The target is a copper amine oxidase-like N-terminal domain-containing protein from a bioreactor metagenome.

Target sequence: MLKRKIIITIGATTMTAGTDTVTLDAPAYINADSYTMLPVRAIAESFGATVTWDAASKTVTVLSGQRIISMTIGSKTMYINGTPVAMNTAAAITSDRTFLPVRDLANALGISAINWTEASGTVTLN

Starting minibinder sequence: DLPPMPSNWKIRISGHRGFARAQGEPEEALKAIEGIENLMKKYKMTKEQEKEAKYNIKMLKKDYKEFKANQ

Here is the predicted structure of the unmutated complex.
Amino acid sequence: MLKRKIIITIGATTMTAGTDTVTLDAPAYINADSYTMLPVRAIAESFGATVTWDAASKTVTVLSGQRIISMTIGSKTMYINGTPVAMNTAAAITSDRTFLPVRDLANALGISAINWTEASGTVTLN
Amino acid sequence: DLPPMPSNWKIRISGHRGFARAQGEPEEALKAIEGIENLMKKYKMTKEQEKEAKYNIKMLKKDYKEFKANQ
Repeated sequence: MLKRKIIITIGATTMTAGTDTVTLDAPAYINADSYTMLPVRAIAESFGATVTWDAASKTVTVLSGQRIISMTIGSKTMYINGTPVAMNTAAAITSDRTFLPVRDLANALGISAINWTEASGTVTLN
Repeated sequence: DLPPMPSNWKIRISGHRGFARAQGEPEEALKAIEGIENLMKKYKMTKEQEKEAKYNIKMLKKDYKEFKANQ
């Protein structure tokens, strides 16, 4: 059984990762173009990935198993094992944390199950 | 008599579209419309809330066409 079920409520300062409560430096949000944006580091690390930041290039690199993912702030292209993947909105920094749209982050991490629970305003990643 | 929308009503309405747009699939736009329509049936909405719901549904119909065109 994977212990990487992520439950993240838009606007909340914590999320659930399996049985753990993880403090978020910046909450998930809906951006100006009406895309739901999720925090990259908090979620990637909850799946056991290693996240590094290069300030000179403004590039986040995520190492998740055999996946090497890179995303540059302001770019609508991320790379998964060298393959360009187009995104509908750019990787963004909000409150000094990198954010991606739900599907693009799930794609980067190889997560196949993404759900929206309207009553609590939550996104679930399995 | 229907209950009023809870205090997080704006996120509950706009979150449907935010999630659907982040997915980029036509089916997700349709699911989002249904979700907002269900809210309109379940809760007594203020004028402001009804305006938000109708706006998001209108925009989701446009999103649906855009997503279809990109397939």

All structures and outcomes here are computed by a structure prediction model, not measured in an assay.

## Candidate 1: Arg17Gln and Leu39Asn

In the starting binder, the initial template, Arg17 on helix 1 hydrogen-bonds to target Ser34, and Leu39 on helix 2 rests against target Glu118. Changing both is predicted to impair binding. The model cannot place this candidate reliably, and the two effects cannot be separated.

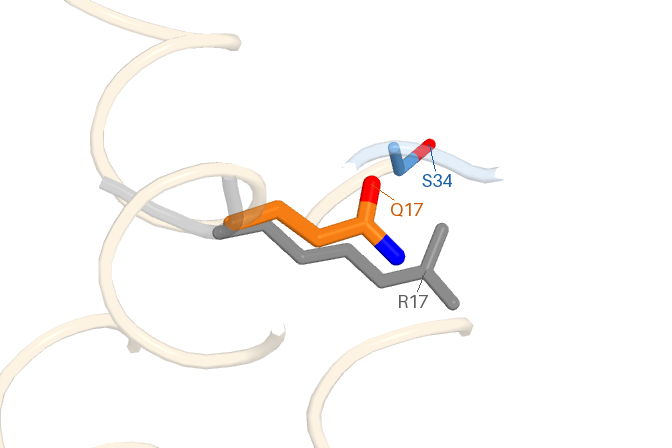
Arg17Gln beside target Ser34, with the old side chain gray, the new one orange and target residues blue. The close-ups each come from a single predicted structure, whose polar contacts are dashed; only those that persist from model to model count as bonds in the text.

## Candidate 2: Phe19Ser

Binder Phe19, on helix 1, lies against target Ile114, Asn115, Trp116 and Val123, while its backbone hydrogen-bonds to target Thr36. With serine here, the candidate ranks far worse. No dependable binding mode emerges, probably because a small polar side chain cannot cover this largely hydrophobic patch.

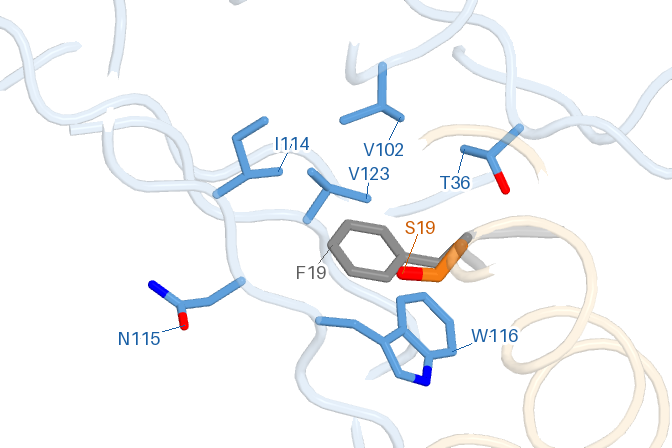
Phe19Ser, laid onto the template's pose, with target Ile114, Asn115, Trp116 and Val123.

## Candidate 3: Ser14Ala

Binder Ser14, on helix 1, only grazes target Ile30. The change comes out ahead in the prediction and enters the template. Alanine's contact is equally faint, although binder Arg17 now also presses against target Ser34. Alanine favors helices and may steady this one.

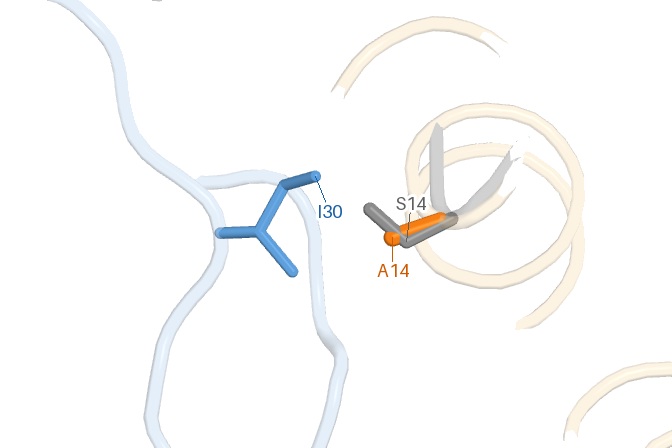
Ser14Ala near target Ile30.

## Candidate 4: Met45Phe

Binder Met45 sits in a loop, without lasting contact with the target. The candidate is inferior by the score. Phenylalanine makes no lasting contact either, so the interface offers no explanation.

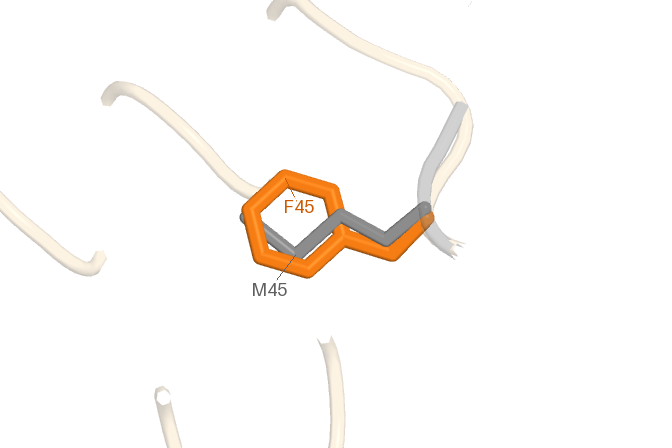
Met45Phe, with no target residue close enough to draw.

## Candidate 5: Ala14Leu and Ala22Arg

Both alanines lie on binder helix 1, Ala14 brushing target Ile30 and Ala22 resting on target Val102. By the model, this candidate is less likely to bind. It docks differently: Leu14 meets target Glu118, while Arg22 lies against target Thr9 and Gly11 and hydrogen-bonds to the backbone of Ile10 and Ser120. One or both larger side chains may not fit the original arrangement.

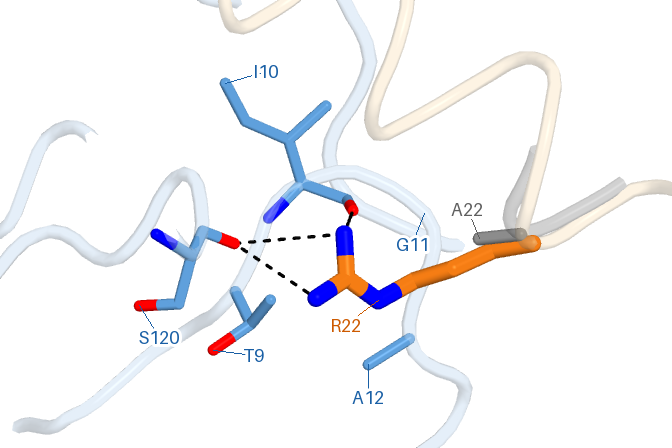
Ala22Arg near target Thr9, Ile10, Gly11 and Ser120, with the old binder laid onto the new pose.

## Candidate 6: Arg17Met

Binder Arg17 both touches and hydrogen-bonds to target Ser34. Methionine in its place ranks worse. The touch survives, but the hydrogen bond disappears, as does the one between binder Arg21 and target Tyr35. A long side chain without a polar tip seems insufficient.

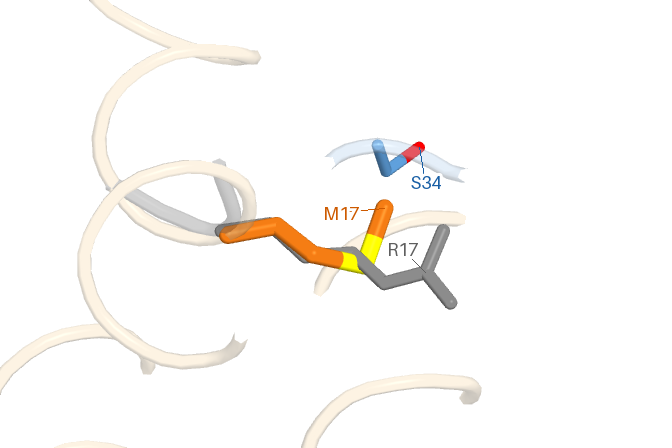
Arg17Met beside target Ser34.

## Candidate 7: Arg21Met, Gln23Asn and Leu39Ile

On helix 1, binder Arg21 lies along target Ser34 and Tyr35, hydrogen-bonding to Tyr35 and the Asp33 backbone. Binder Gln23 touches target Ile114, and Leu39 touches target Glu118. The candidate falls far behind in the prediction.

Met21 keeps only its packing with Tyr35, Asn23 just reaches target Arg103, and Ile39 still meets Glu118. Hydrogen bonds from binder His16 to target Trp116 and from binder Gly18 to target Thr36 also vanish. Losing Arg21's polar contacts plausibly contributes, though no change is isolated.

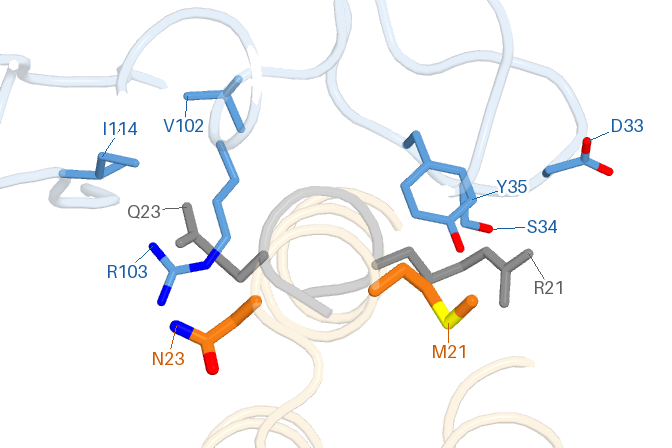
Arg21Met and Gln23Asn with target Asp33, Ser34, Tyr35, Arg103 and Ile114.

## Candidate 8: Phe19Ile and Ala22Asp

Binder Phe19 covers the target patch around Trp116, and Ala22 contacts target Val102. Together, these changes are predicted to impair binding severely. The docking becomes uncertain. Isoleucine may lack the ring's breadth, but a cost from aspartate cannot be excluded.

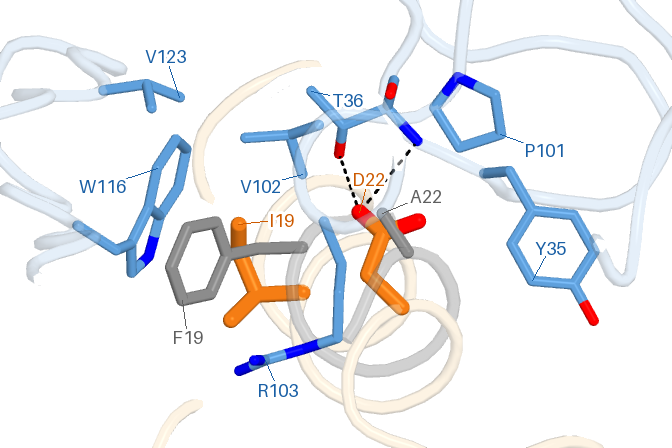
Phe19Ile and Ala22Asp with target Thr36, Val102, Arg103, Trp116 and Val123.

## Candidate 9: Ile11Leu

Binder Ile11, on helix 1, sits against target Ile10. Its isomer is markedly inferior by the score. Leucine still reaches Ile10, but binder Asn8 loses a hydrogen bond to the backbone of target Ala119. The different branching may shift this end of the helix, suggesting that shape matters as well as hydrophobicity.

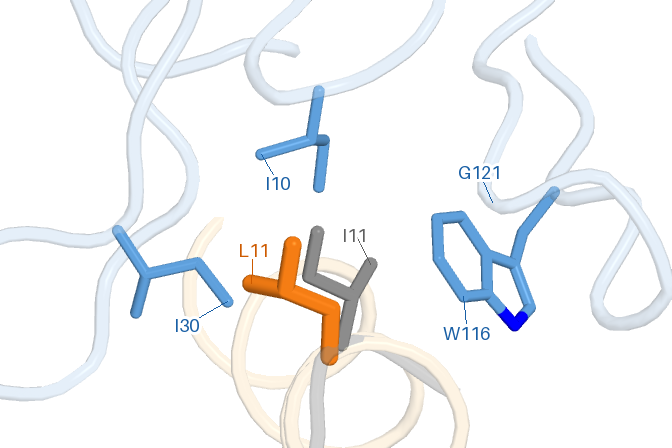
Ile11Leu with target Ile10, Ile30, Trp116 and Gly121.

## Candidate 10: Gly18Ala and Ala22Asn

Binder Gly18, on helix 1, hydrogen-bonds through its backbone to target Thr36, and Ala22, a turn later, touches target Val102. This pair is predicted to improve binding greatly, and both changes join the template.

Ala18 fits against target Ile30 and Tyr35. Asn22 contacts target Tyr35, Thr36 and Val102 and hydrogen-bonds to the Thr36 backbone. Binder His16 switches its hydrogen bond from target Trp116 to Glu118, while Phe19 gives up target Thr36 and Val123. The pair probably fills space while keeping the Thr36 backbone bonded, but neither change can be credited alone.

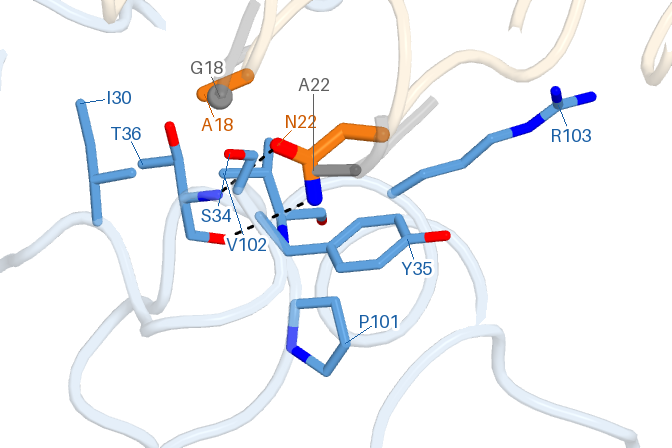
Gly18Ala and Ala22Asn with target Ile30, Tyr35, Thr36 and Val102.

## Candidate 11: His16Asn and Ile36Leu

Binder His16, on helix 1, touches and hydrogen-bonds to target Glu118, whereas Ile36 on helix 2 has no persistent target contact. The candidate ranks much worse.

Asn16 only skims target Trp116 and Glu118, and Leu36 remains uninvolved. Binder Arg12 replaces Asn8 in bonding to the target Ala119 backbone, and at target Ser34, Arg21 gains a backbone hydrogen bond while Arg17 loses its packing. The cost could arise at position 16 or from altered packing within the binder.

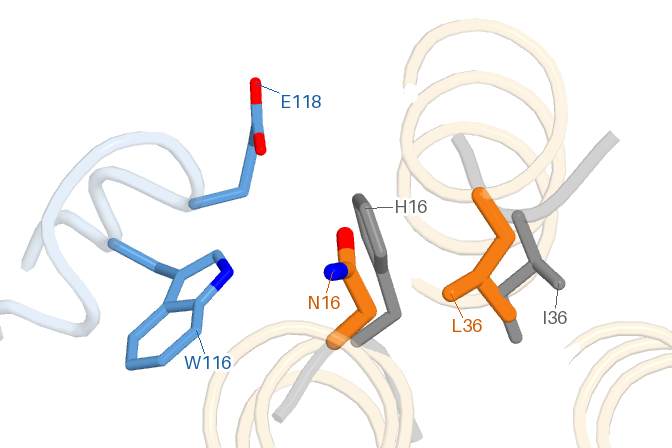
His16Asn and Ile36Leu, with target Trp116 and Glu118.

## Candidate 12: His16Asn, Gly35Ala and Met45Phe

Binder His16 bonds to target Glu118, Gly35 on helix 2 barely reaches that residue, and Met45 has no steady target partner. The model finds this candidate more likely to bind, and all three changes are carried forward.

Asn16 now hydrogen-bonds to both target Trp116 and Glu118, which suits an amide that can accept and donate. Ala35 and Phe45 add no contacts, though alanine may stabilize helix 2. Binder Arg21 gains a bond to the target Ser34 backbone, and Arg17 loses its packing there. Since His16Asn and Met45Phe each appeared in lower-ranked candidates, their value may depend on context.

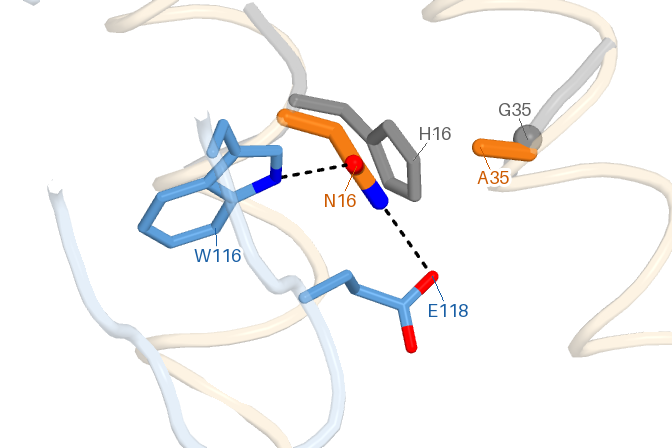
His16Asn and Gly35Ala, with target Trp116 and Glu118.

## Candidate 13: Arg12Val, Arg17Lys and Arg21Lys

On helix 1, binder Arg12 touches target Glu118 and Ala119, forming a salt bridge with the glutamate. Arg17 and Arg21 supply hydrogen bonds to target Asp33, Ser34 and Tyr35. Replacing all three is far inferior by the score. The model settles on no convincing complex. Valine cannot form the salt bridge and lysine lacks arginine's broad bonding group, so any of these changes could contribute.

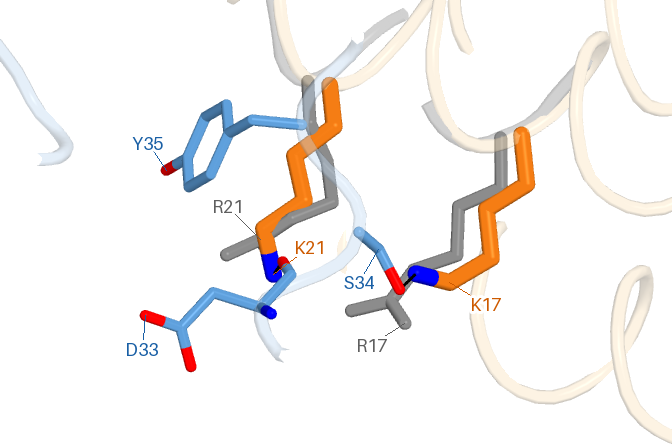
Arg17Lys and Arg21Lys with target Asp33, Ser34 and Tyr35.

## Candidate 14: Arg21Val

Binder Arg21 hydrogen-bonds to target Tyr35 and the backbone of Asp33 and Ser34. Valine here comes out well behind in the prediction. It touches only Tyr35, which loses contact with binder Ala18 and Asn22. Binder Arg17 also loses its Ser34 bond, although the Asn22 backbone gains one to target Arg103. Arg21 thus appears to hold its neighbors in position.

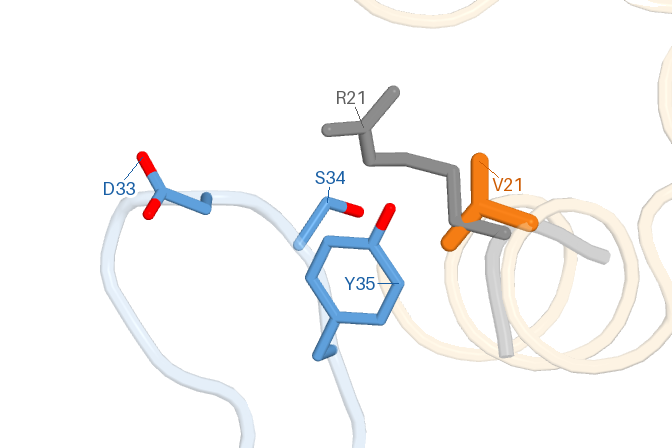
Arg21Val with target Asp33, Ser34 and Tyr35.

## Candidate 15: Asn22Asp

Binder Asn22 contacts target Tyr35, Thr36 and Val102 and bonds to the Thr36 backbone. Aspartate ranks about level, and the template keeps asparagine. Asp22 loses Tyr35 but adds another hydrogen bond to Thr36. At target Ser34, binder Arg17 regains its packing and Arg21 loses its backbone bond. This tolerance points toward Phe19Ile as the problem in candidate 8, although that template differed.

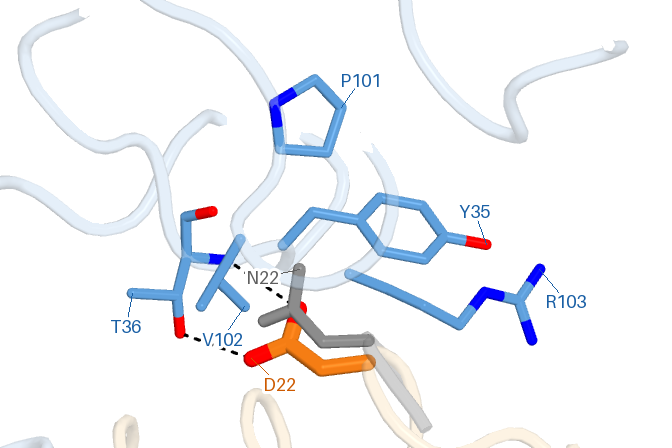
Asn22Asp with target Tyr35, Thr36, Val102 and Arg103.

## Candidate 16: Asn16Glu and Arg17Lys

Binder Asn16 bridges target Trp116 and Glu118, and Arg17 bonds to target Ser34. By the model, this candidate is much less likely to bind. Glu16 keeps the Trp116 bond but brings negative charge close to Glu118. Lys17 still bonds to Ser34, yet binder Arg21 loses its bonds to Ser34 and Tyr35. Repulsion is a likely factor, though lysine may share the cost.

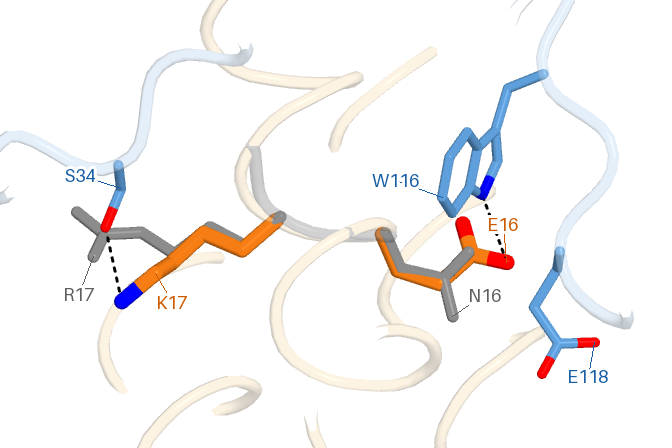
Asn16Glu and Arg17Lys with target Ser34, Trp116 and Glu118.

## Candidate 17: Ala14Gly and Arg17Asn

Binder Ala14 lightly touches target Ile30, and Arg17 hydrogen-bonds to target Ser34. A large impairment of binding is predicted. Gly14 remains near Ile30 and binder Ala18 gains contact with target Thr36, but Asn17 scarcely reaches Ser34. Asparagine is probably too short, and glycine may loosen the helix.

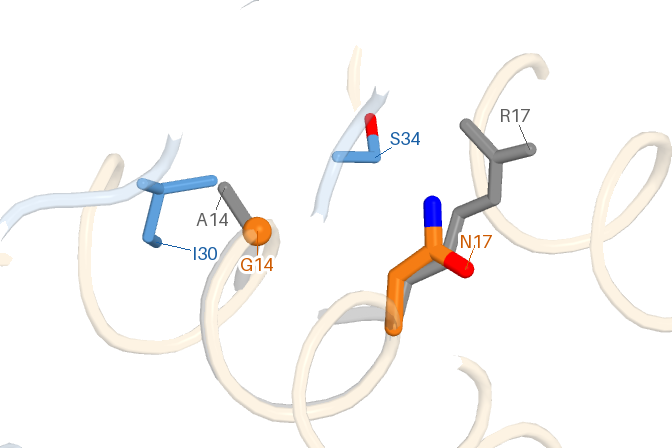
Ala14Gly and Arg17Asn with target Ile30 and Ser34.

## The best design and the target's preferences

Candidate 12 is the best overall, carrying Ser14Ala, His16Asn, Gly18Ala, Ala22Asn, Gly35Ala and Met45Phe. It ranks far better than the starting binder, and its interface is predicted with confidence.

Final sequence: DLPPMPSNWKIRIAGNRAFARNQGEPEEALKAIEAIENLMKKYKFTKEQEKEAKYNIKMLKKDYKEFKANQ

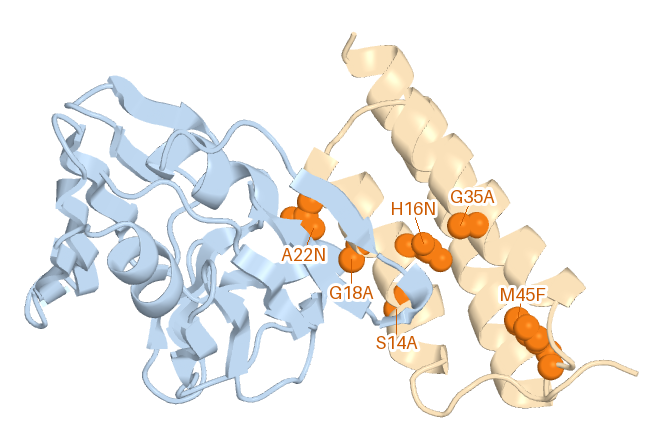
The final complex, with the target pale blue, the binder pale orange and side chains that differ from the start as orange spheres.

The predictions favor an interface carried mainly by binder helix 1. Its hydrophobic contacts come from Ile11 against target Ile10 and the Phe19 ring against target Ile114 and Trp116. Arginines at binder positions 17 and 21 provide the reach and hydrogen bonds for target Asp33, Ser34 and Tyr35. Near target Glu118, the favored design has a positive Arg12 and a neutral amide at 16, although neither is tested alone. Alanine suits binder position 14, and alanine at 18 pairs well with asparagine or aspartate at 22, which bonds to the target Thr36 backbone.

The predictions disfavor replacing binder Ile11 with leucine, shrinking Phe19, or removing the polar tips of Arg17 and Arg21. Less certainly, because these changes came in combinations, they argue against bulky residues at binder positions 14 and 22, glycine at 14, and negative charge beside target Glu118.